Mutational analysis of a minibinder against an SbsA Ig-like domain

The surface that the binder covers is a stretch of β-strands and adjoining loops, where acidic and basic side chains surround a small nonpolar patch. It belongs to an SbsA Ig-like domain-containing protein from a candidate division WOR-3 bacterium. The binder is a helical miniprotein of 94 residues that meets this surface through its second and third helices. All structures and changes in binding described here are predictions, not measurements.

Target sequence: MKRLVFILPAFLLLSCGYKAPPPGKPDINPPQVRITYPQEADTVYRDTSVSFLINDESQIKRVALIINEKTVEVDSVPPFTLPLQLEDIQDSVAIIKVRAVDIWDNTGESKPVKVFRPLMKEEED

Starting binder: SAEELMRLIRQFQREAAAMNPKQVGDRIDPVGRQITEVKDALMEAHAKSAGAGRDRRIAELQAEKEVLSADSDVHVDALIQKRAAQRQSKHQNQ

Here is the predicted structure of the unmutated complex.
Amino acid sequence: MKRLVFILPAFLLLSCGYKAPPPGKPDINPPQVRITYPQEADTVYRDTSVSFLINDESQIKRVALIINEKTVEVDSVPPFTLPLQLEDIQDSVAIIKVRAVDIWDNTGESKPVKVFRPLMKEEED
Amino acid sequence: SAEELMRLIRQFQREAAAMNPKQVGDRIDPVGRQITEVKDALMEAHAKSAGAGRDRRIAELQAEKEVLSADSDVHVDALIQKRAAQRQSKHQNQ
């Protein structure tokens, strides 16, 4: 929703409809994030999606898939989904994490998960 | 001011439009870290004794956070759209 208003001046009622301060006492704790698939040392054979759980007392405003320290996917609209594509695993192995940001801008990351991609016999070039 | 923020948003949109998905992702990471740093600084500033100096610093940090948040929002939206387009193009070529 907010995405559409970033370029629509007639919708600058965004200043009237700007994100209200989150209700209640500010939450200072980062979201707790855990990847449930892929699991450590899994091999990824084809395009799929990362499965994850997030525990936080505050609403989550976005999630990101991090592969080898690079943000490759983001989702800001619940229910959150993070595609995992083989082309984003450029080596035979990759380290993946999921990062979540809550409405208080607390950021949490999952433990890293090492995943494998099926080897190409000649290291395609 | 609201006018200056809108001008910056349009600038961020032009920058993001010229980027490939990797470049957009590379922008999001440091901006997110900067938002966290400003949030931490705001909490520290609010803990200090009230006064004009504290209030001015809080106002400055809030303004900085607004700009960083706009930068982040623009690039997050761009990454979502660019990645979705890549997946759709890949699907249609199959």
């Amino acid at each position: 929703m907010k995405r559409l208003v970033f370029i629509l001046p007639a919708f600058l009622l965004l200043s009237c409809g700007y994100k209200a301060p989150p209700p209640g006492k500010p939450d200072i704790n980062p979201p707790q994030v855990r990847i449930t698939y892929p699991q450590e040392a899994d091999t990824v054979y084809r395009d799929t999606s990362v499965s994850f759980l997030i525990n936080d007392e505050s609403q989550i405003k976005r999630v990101a898939l991090i592969i080898n320290e690079k943000t490759v996917e983001v989702d800001s609209v619940p229910p959150f989904t993070l595609p995992l594509q083989l082309e984003d695993i450029q080596d035979s192995v990759a380290i993946i994490k999921v990062r979540a940001v809550d409405i208080w801008d607390n950021t949490g990351e999952s433990k890293p998960v090492k995943v494998f991609r099926p080897l190409m016999k000649e290291e395609e070039d | 001011s609201a006018e200056e923020l809108m001008r910056l948003i349009r600038q961020f949109q032009r920058e993001a439009a010229a980027m490939n998905p990797k470049q957009v992702g590379d922008r999001i990471d440091p901006v997110g870290r900067q938002i966290t740093e400003v949030k931490d600084a705001l909490m520290e500033a609010h803990a200090k004794s009230a006064g004009a100096g504290r209030d001015r610093r809080i106002a400055e940090l809030q303004a900085e956070k607004e700009v960083l948040s706009a930068d982040s929002d623009v690039h997050v939206d761009a990454l979502i759209q660019k990645r979705a387009a890549q997946r759709q193009s890949k699907h249609q070529n199959q």

Each mutant is built from the best design so far, the incumbent, and is compared with it. Mutations always refer to the binder.

1. The first mutant is I28L+L79P+R87Q. In helix 3, binder L79 rests against target E73, while R87 forms a salt bridge with E73 and lies against target P83 and Q85; binder I28 has no lasting contact. Where these mutations are made, predicted affinity falls steeply. No reliable binding pose emerges. Proline probably disrupts the helix, and glutamine cannot preserve the salt bridge.

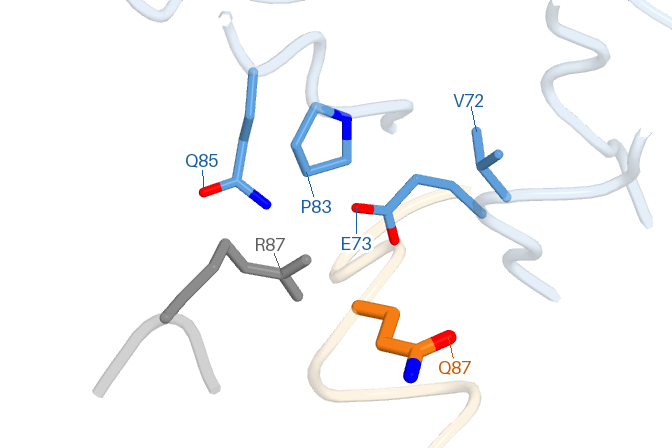
R87Q is shown near target V72, E73, P83 and Q85, with the old side chain gray, the new one orange and target residues blue. Here and below, any dashes link polar atoms that lie close in one sampled model; only those that persist from model to model count as bonds in the text.

2. D29N+K39E alters helix 2. Binder D29 hydrogen-bonds to target T71 and pairs with R99, while binder K39 lies against target D105 and hydrogen-bonds to N106. For this binder, the pair is predicted to hinder binding severely. The binder docks differently, with N29 grazing target V74 and E39 pairing with target R62. Removing one charge and reversing another plausibly undoes the original match.

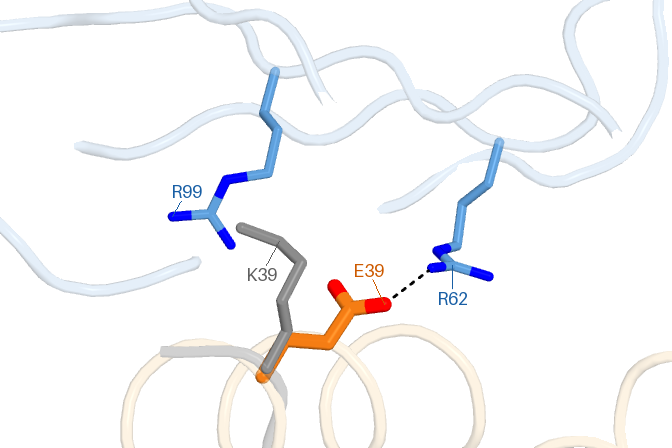
K39E is shown with target R62 and R99, the old binder superimposed on the new pose.

3. K22L+K65L+D73T replaces a lysine near the like charge of target K70, a lysine salt-bridged to target D105, and an aspartate without a steady partner. The computed affinity trails far behind the incumbent's. The complex cannot be modelled with confidence, which suggests that any relief of repulsion is outweighed, perhaps by the lost bridge.

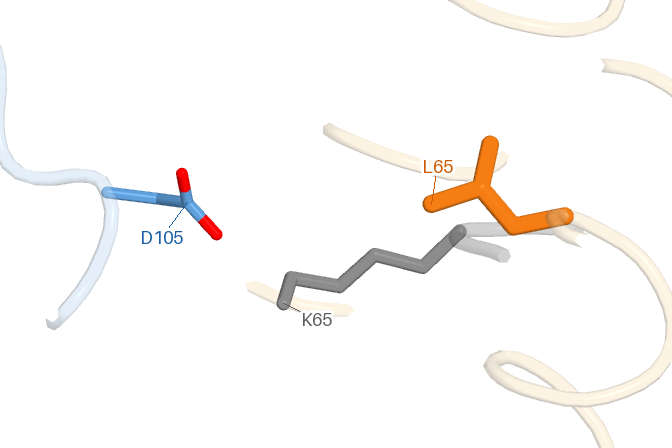
K65L is shown beside target D105, the mutant superimposed on the earlier pose.

4. T36D+K39R changes a helix 2 threonine that skims target T107 and the lysine that engages target D105 and N106. In the computational screen, it is predicted to weaken binding greatly. No dependable pose is found. The new aspartate may be repelled by nearby target acids, or arginine may fit the lysine site poorly.

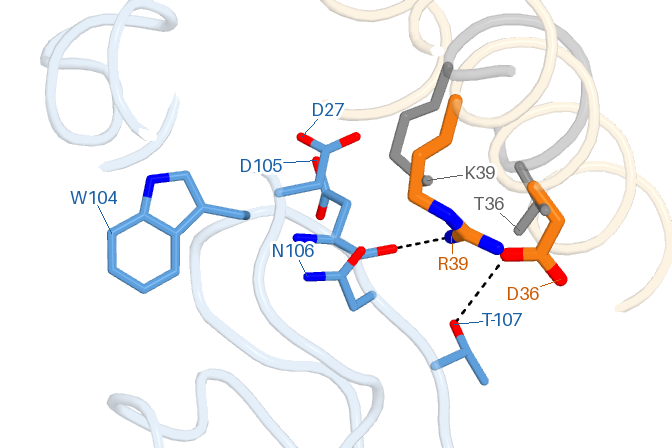
T36D+K39R is shown with target D27, W104, D105, N106 and T107.

5. K39I+Q81L removes the same lysine from target D105 and N106, along with a helix 3 glutamine that makes no regular contact. With these mutations, modelled affinity drops sharply. The binder's placement becomes uncertain, probably because the isoleucine side chain cannot donate a hydrogen bond to this polar site.

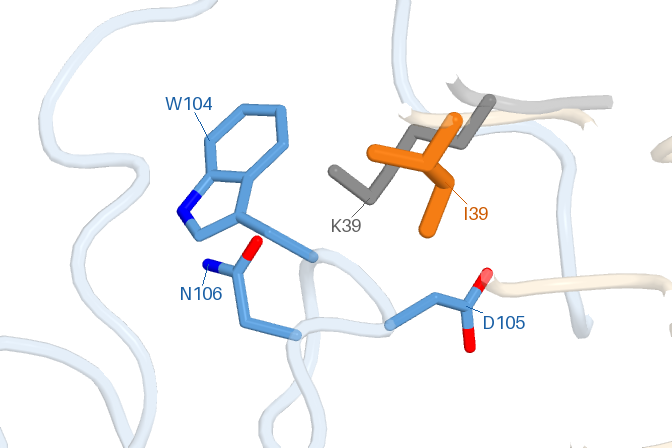
K39I is shown with target W104, D105 and N106.

6. Q13E+D77E alters positions in helices 1 and 3, neither in sustained contact with the target. The pair is predicted to be roughly binding-neutral, and the starting design remains the incumbent. The pose shifts and E77 brushes target S76, apparently too lightly to matter.

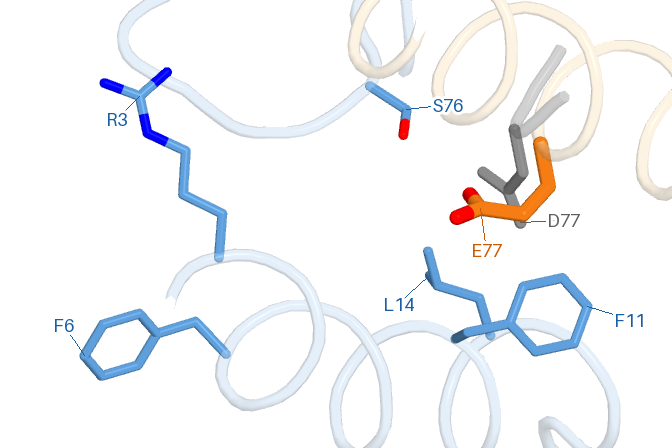
D77E is shown with target R3, F6, F11, L14 and S76.

7. I35M+R87L replaces a helix 2 isoleucine that just reaches target D105 and the arginine that spans target E73, P83 and Q85. The expected affinity falls far short of the incumbent's. No convincing pose remains. Leucine could supply nonpolar contact but no charge for E73, making the lost arginine the likelier cause.

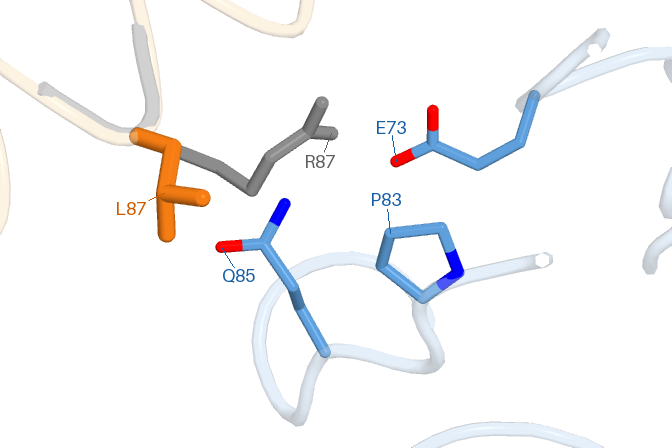
R87L is shown with target E73, P83 and Q85, the mutant superimposed on the earlier pose.

8. K22A+T36N+G51S changes the lysine near target K70, the threonine skimming target T107, and a loop glycine with no partner. The screen predicts much weaker binding. The pose shifts, and none of the new residues holds a contact. These sparse interactions do not explain the loss, but removing an apparent charge repulsion clearly guarantees no gain.

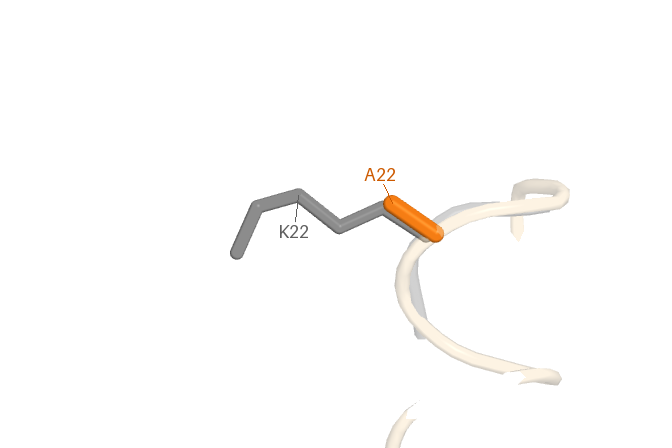
K22A is shown with the old binder superimposed on the new pose and no target residue near enough to draw.

9. In M43A+S69R+S72D, the original M43 grazes target I28, S69 has no stable contact, and S72 hydrogen-bonds to target R62. Where these mutations are made, predicted affinity climbs, and the mutant becomes the incumbent. On helix 3, D72 now forms a salt bridge with target R62, and R69 forms another with target D105, despite lying near target K19 and K61. Binder A43 has no steady partner. The two complementary charge pairs probably account for the gain, although no mutation is tested alone.

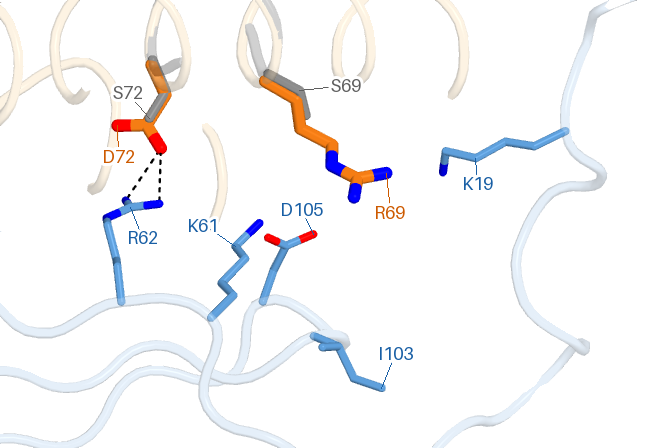
S69R+S72D is shown with target K19, K61, R62, I103 and D105.

10. A2K+I80L+R83V combines a noncontacting helix 1 position with two in helix 3. Binder I80 lies against target V74 and D75, while R83 hydrogen-bonds to the backbone of target V72 and bridges to E73 and D88. For this binder, the combination is expected to hinder binding badly. No trustworthy pose results, most plausibly because valine can make none of the arginine's polar interactions.

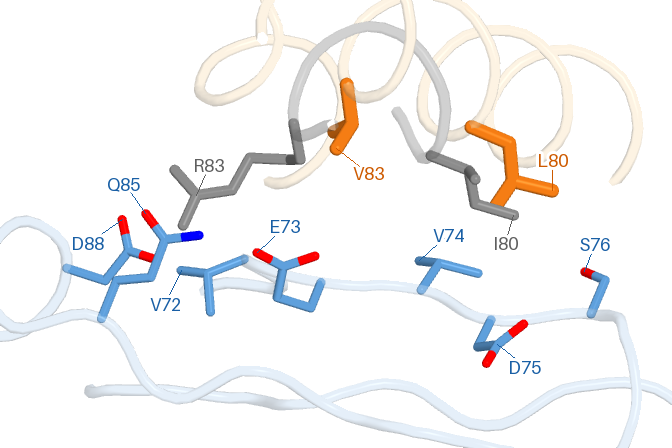
I80L+R83V is shown with target V72, E73, V74, D75 and D88.

11. D72Q+R83K+R87L alters three salt-bridging residues, paired respectively with target R62, with E73 and D88, and with E73. The predicted affinity lies far below the incumbent's. The model finds no secure placement. Keeping a positive charge at position 83 seems insufficient when the other two charges are removed.

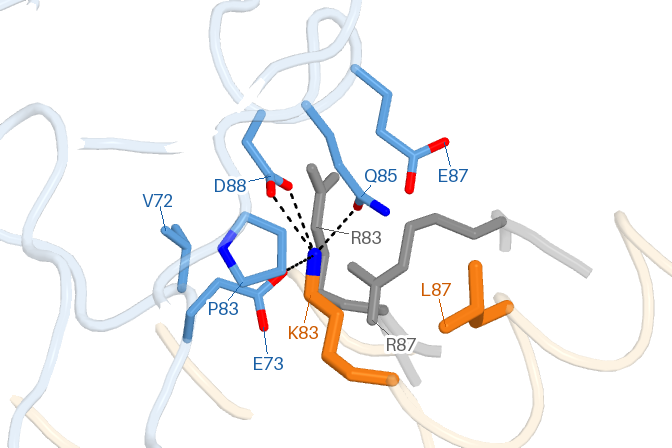
R83K+R87L is shown with target V72, E73, P83, Q85, E87 and D88.

12. I28V+D72S+R83E changes an isoleucine lightly touching target T71, the aspartate paired with target R62, and the arginine paired with target E73 and D88. In the screen, binding is predicted to weaken drastically. The pose is again unresolved. Serine at position 72 was compatible with docking in the starting design, so glutamate facing two target acids is the stronger suspect.

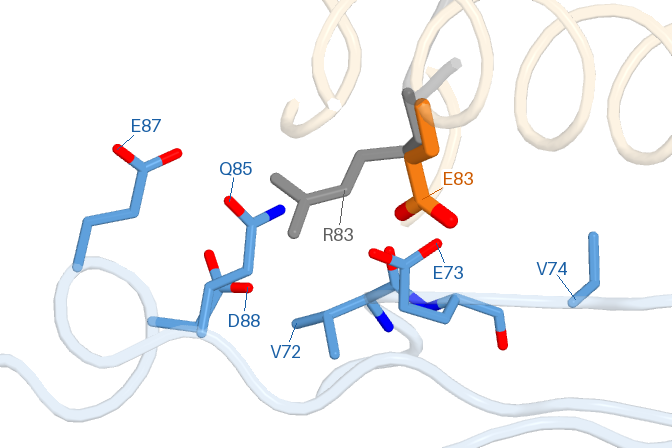
R83E is shown near target V72, E73, E87 and D88, the mutant superimposed on the earlier pose.

13. Q23E+I80A replaces a helix 2 glutamine without a regular partner and the isoleucine resting on target V74 and D75. With this pair, computed affinity rises, and both mutations are carried forward. Binder E23 makes no lasting contact, and A80 only grazes target V74. The contacts offer no direct explanation, though a smaller side chain may let helix 3 settle more comfortably against the strand.

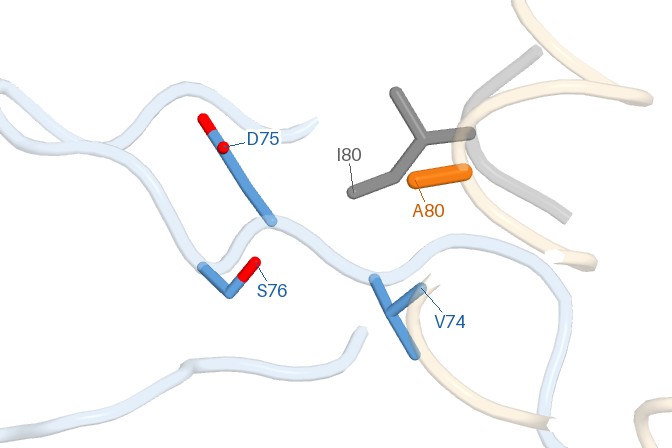
I80A is shown with target V74, D75 and S76.

14. L5D+V76I changes a noncontacting helix 1 leucine and the helix 3 valine seated against target R62 and V74. The pair is predicted to hinder binding. Binder I76 keeps both partners in a shifted pose, while D5 meets target I7 and hydrogen-bonds to the backbone of L8. The extra bulk may crowd the interface, or aspartate may destabilize the binder's own packing.

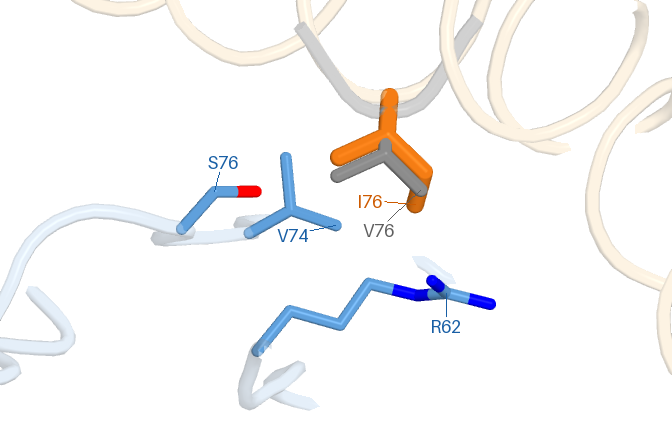
V76I is shown with target R62, V74 and S76.

15. In Q13Y+K39S+A70I, only the lysine has steady contacts to lose. In the incumbent it lies along target D105 and hydrogen-bonds to N106 and to the backbone of W104 and D105. The modelled affinity trails the incumbent's by a wide margin. The pose shifts and none of the new side chains engages the target; serine is probably too short to replace the lysine.

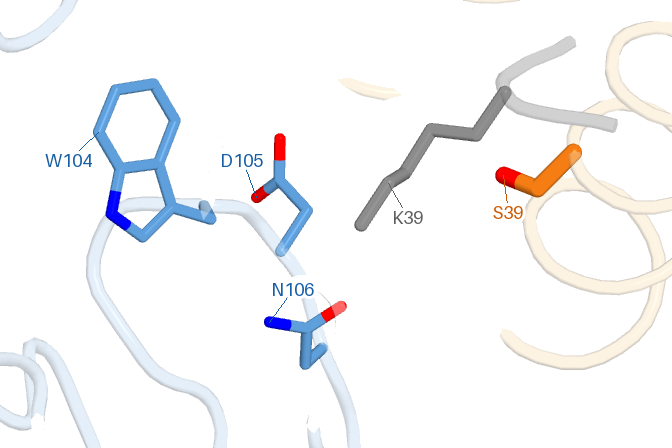
K39S is shown with target W104, D105 and N106.

16. Q62E+L68Y alters two helix 3 residues that have no persistent target contact. The screen predicts essentially unchanged binding, and the incumbent is retained. Neither replacement gains a partner, which likely explains the tolerance.

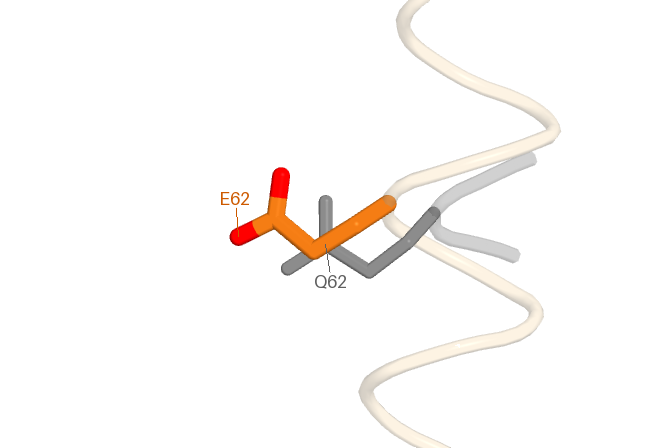
Q62E is shown with no target residue close enough to draw.

17. M6K+I9L+K39R changes a noncontacting methionine and an isoleucine grazing target C16, both in helix 1, plus the lysine held by target W104, D105 and N106. Where these mutations are made, predicted affinity declines. In a shifted pose, K6 and L9 have no steady contacts, while R39 still meets target D105 and N106 but lacks the backbone hydrogen bonds. Lysine's compact ammonium group may suit those carbonyls better than the broad, flat guanidinium.

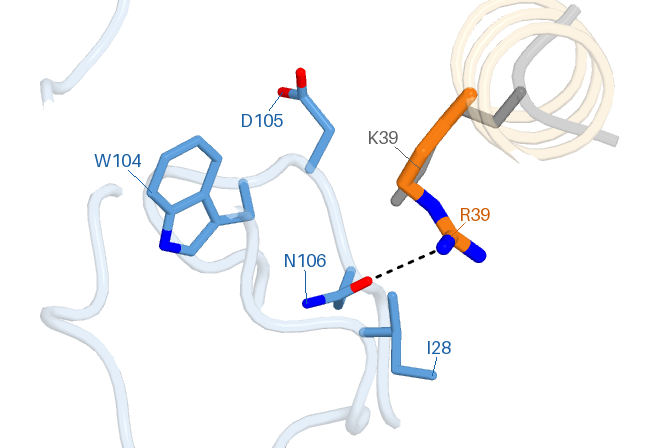
K39R is shown with target I28, W104, D105 and N106.

18. In D29E+R69Q+D73E, the original D29 engages target T71 and R99, R69 bridges to target D105 near K61, and D73 skims target G17 and K61. For this binder, the combination is predicted to hinder binding strongly. Binder E29 keeps both partners, Q69 makes only a hydrogen bond to target D105, and binder E73 loses contact. The pose shifts, bringing binder L79 against target T71. The lost salt bridge may be responsible, as may displacement by the longer acids.

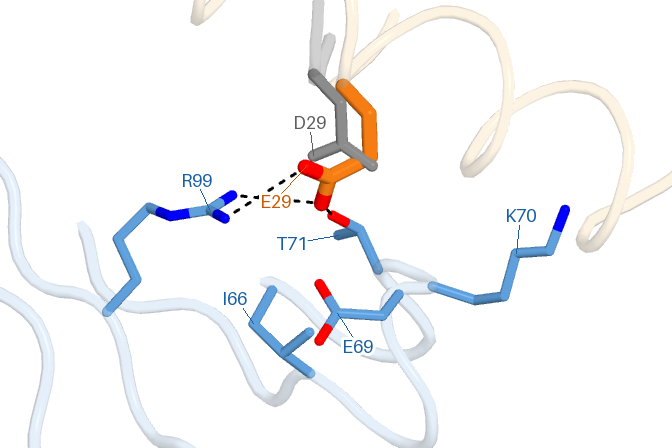
D29E is shown with target I66, E69, K70, T71 and R99.

19. A18K+A80I replaces a helix 1 alanine without a partner and the alanine grazing target V74. The computed affinity trails that of the incumbent. Binder K18 makes no stable contact, while I80 regains its packing against target V74 and D75. Together with mutant 13, this suggests that position 80 prefers the smaller residue, although each comparison includes a second mutation.

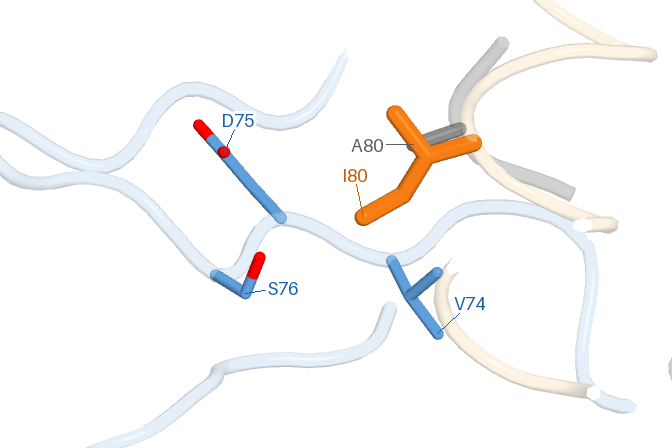
A80I is shown with target V74, D75 and S76.

The best design overall is mutant 13, which carries Q23E+M43A+S69R+S72D+I80A relative to the start. It is predicted to bind far better than the starting design, and its interface is modelled with confidence.

Final binder: SAEELMRLIRQFQREAAAMNPKEVGDRIDPVGRQITEVKDALAEAHAKSAGAGRDRRIAELQAEKEVLRADDDVHVDALAQKRAAQRQSKHQNQ

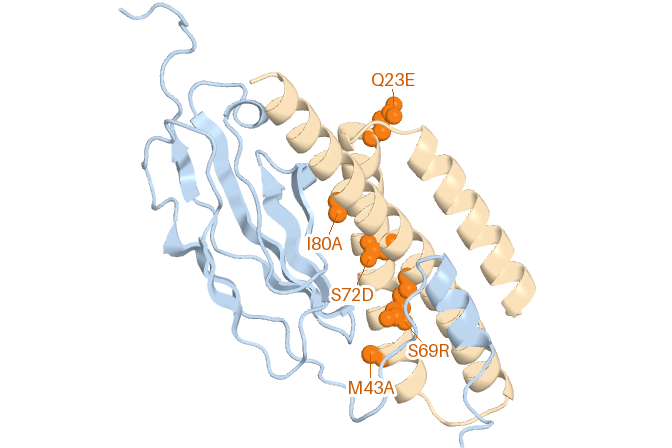
The final complex is shown with the target pale blue, the binder pale orange and the side chains that differ from the start as orange spheres.

The predictions favor a binder that matches this surface charge for charge. On helix 2, that means aspartates at 26 and 29, facing target K70 and R99, and lysine at 39 to hydrogen-bond with target W104, D105 and N106. On helix 3, it means arginine at 69 for target D105, aspartate at 72 for target R62, and arginines at 83 and 87 around target E73. Binder K90 adds a bridge to target D47, though it is never varied, and neither is D26. Over target V74, the favored arrangement is modest nonpolar packing, with valine at 76, leucine at 79 and alanine at 80.

Because every mutant carries several mutations, these preferences remain inferences. The predictions argue most consistently against replacing binder K39, R83 or R87, and even the charge-preserving exchanges tried at 39 and 83 appear only in poorer designs. They also discourage proline within helix 3, acids facing target acids, and added bulk at positions 76 and 80.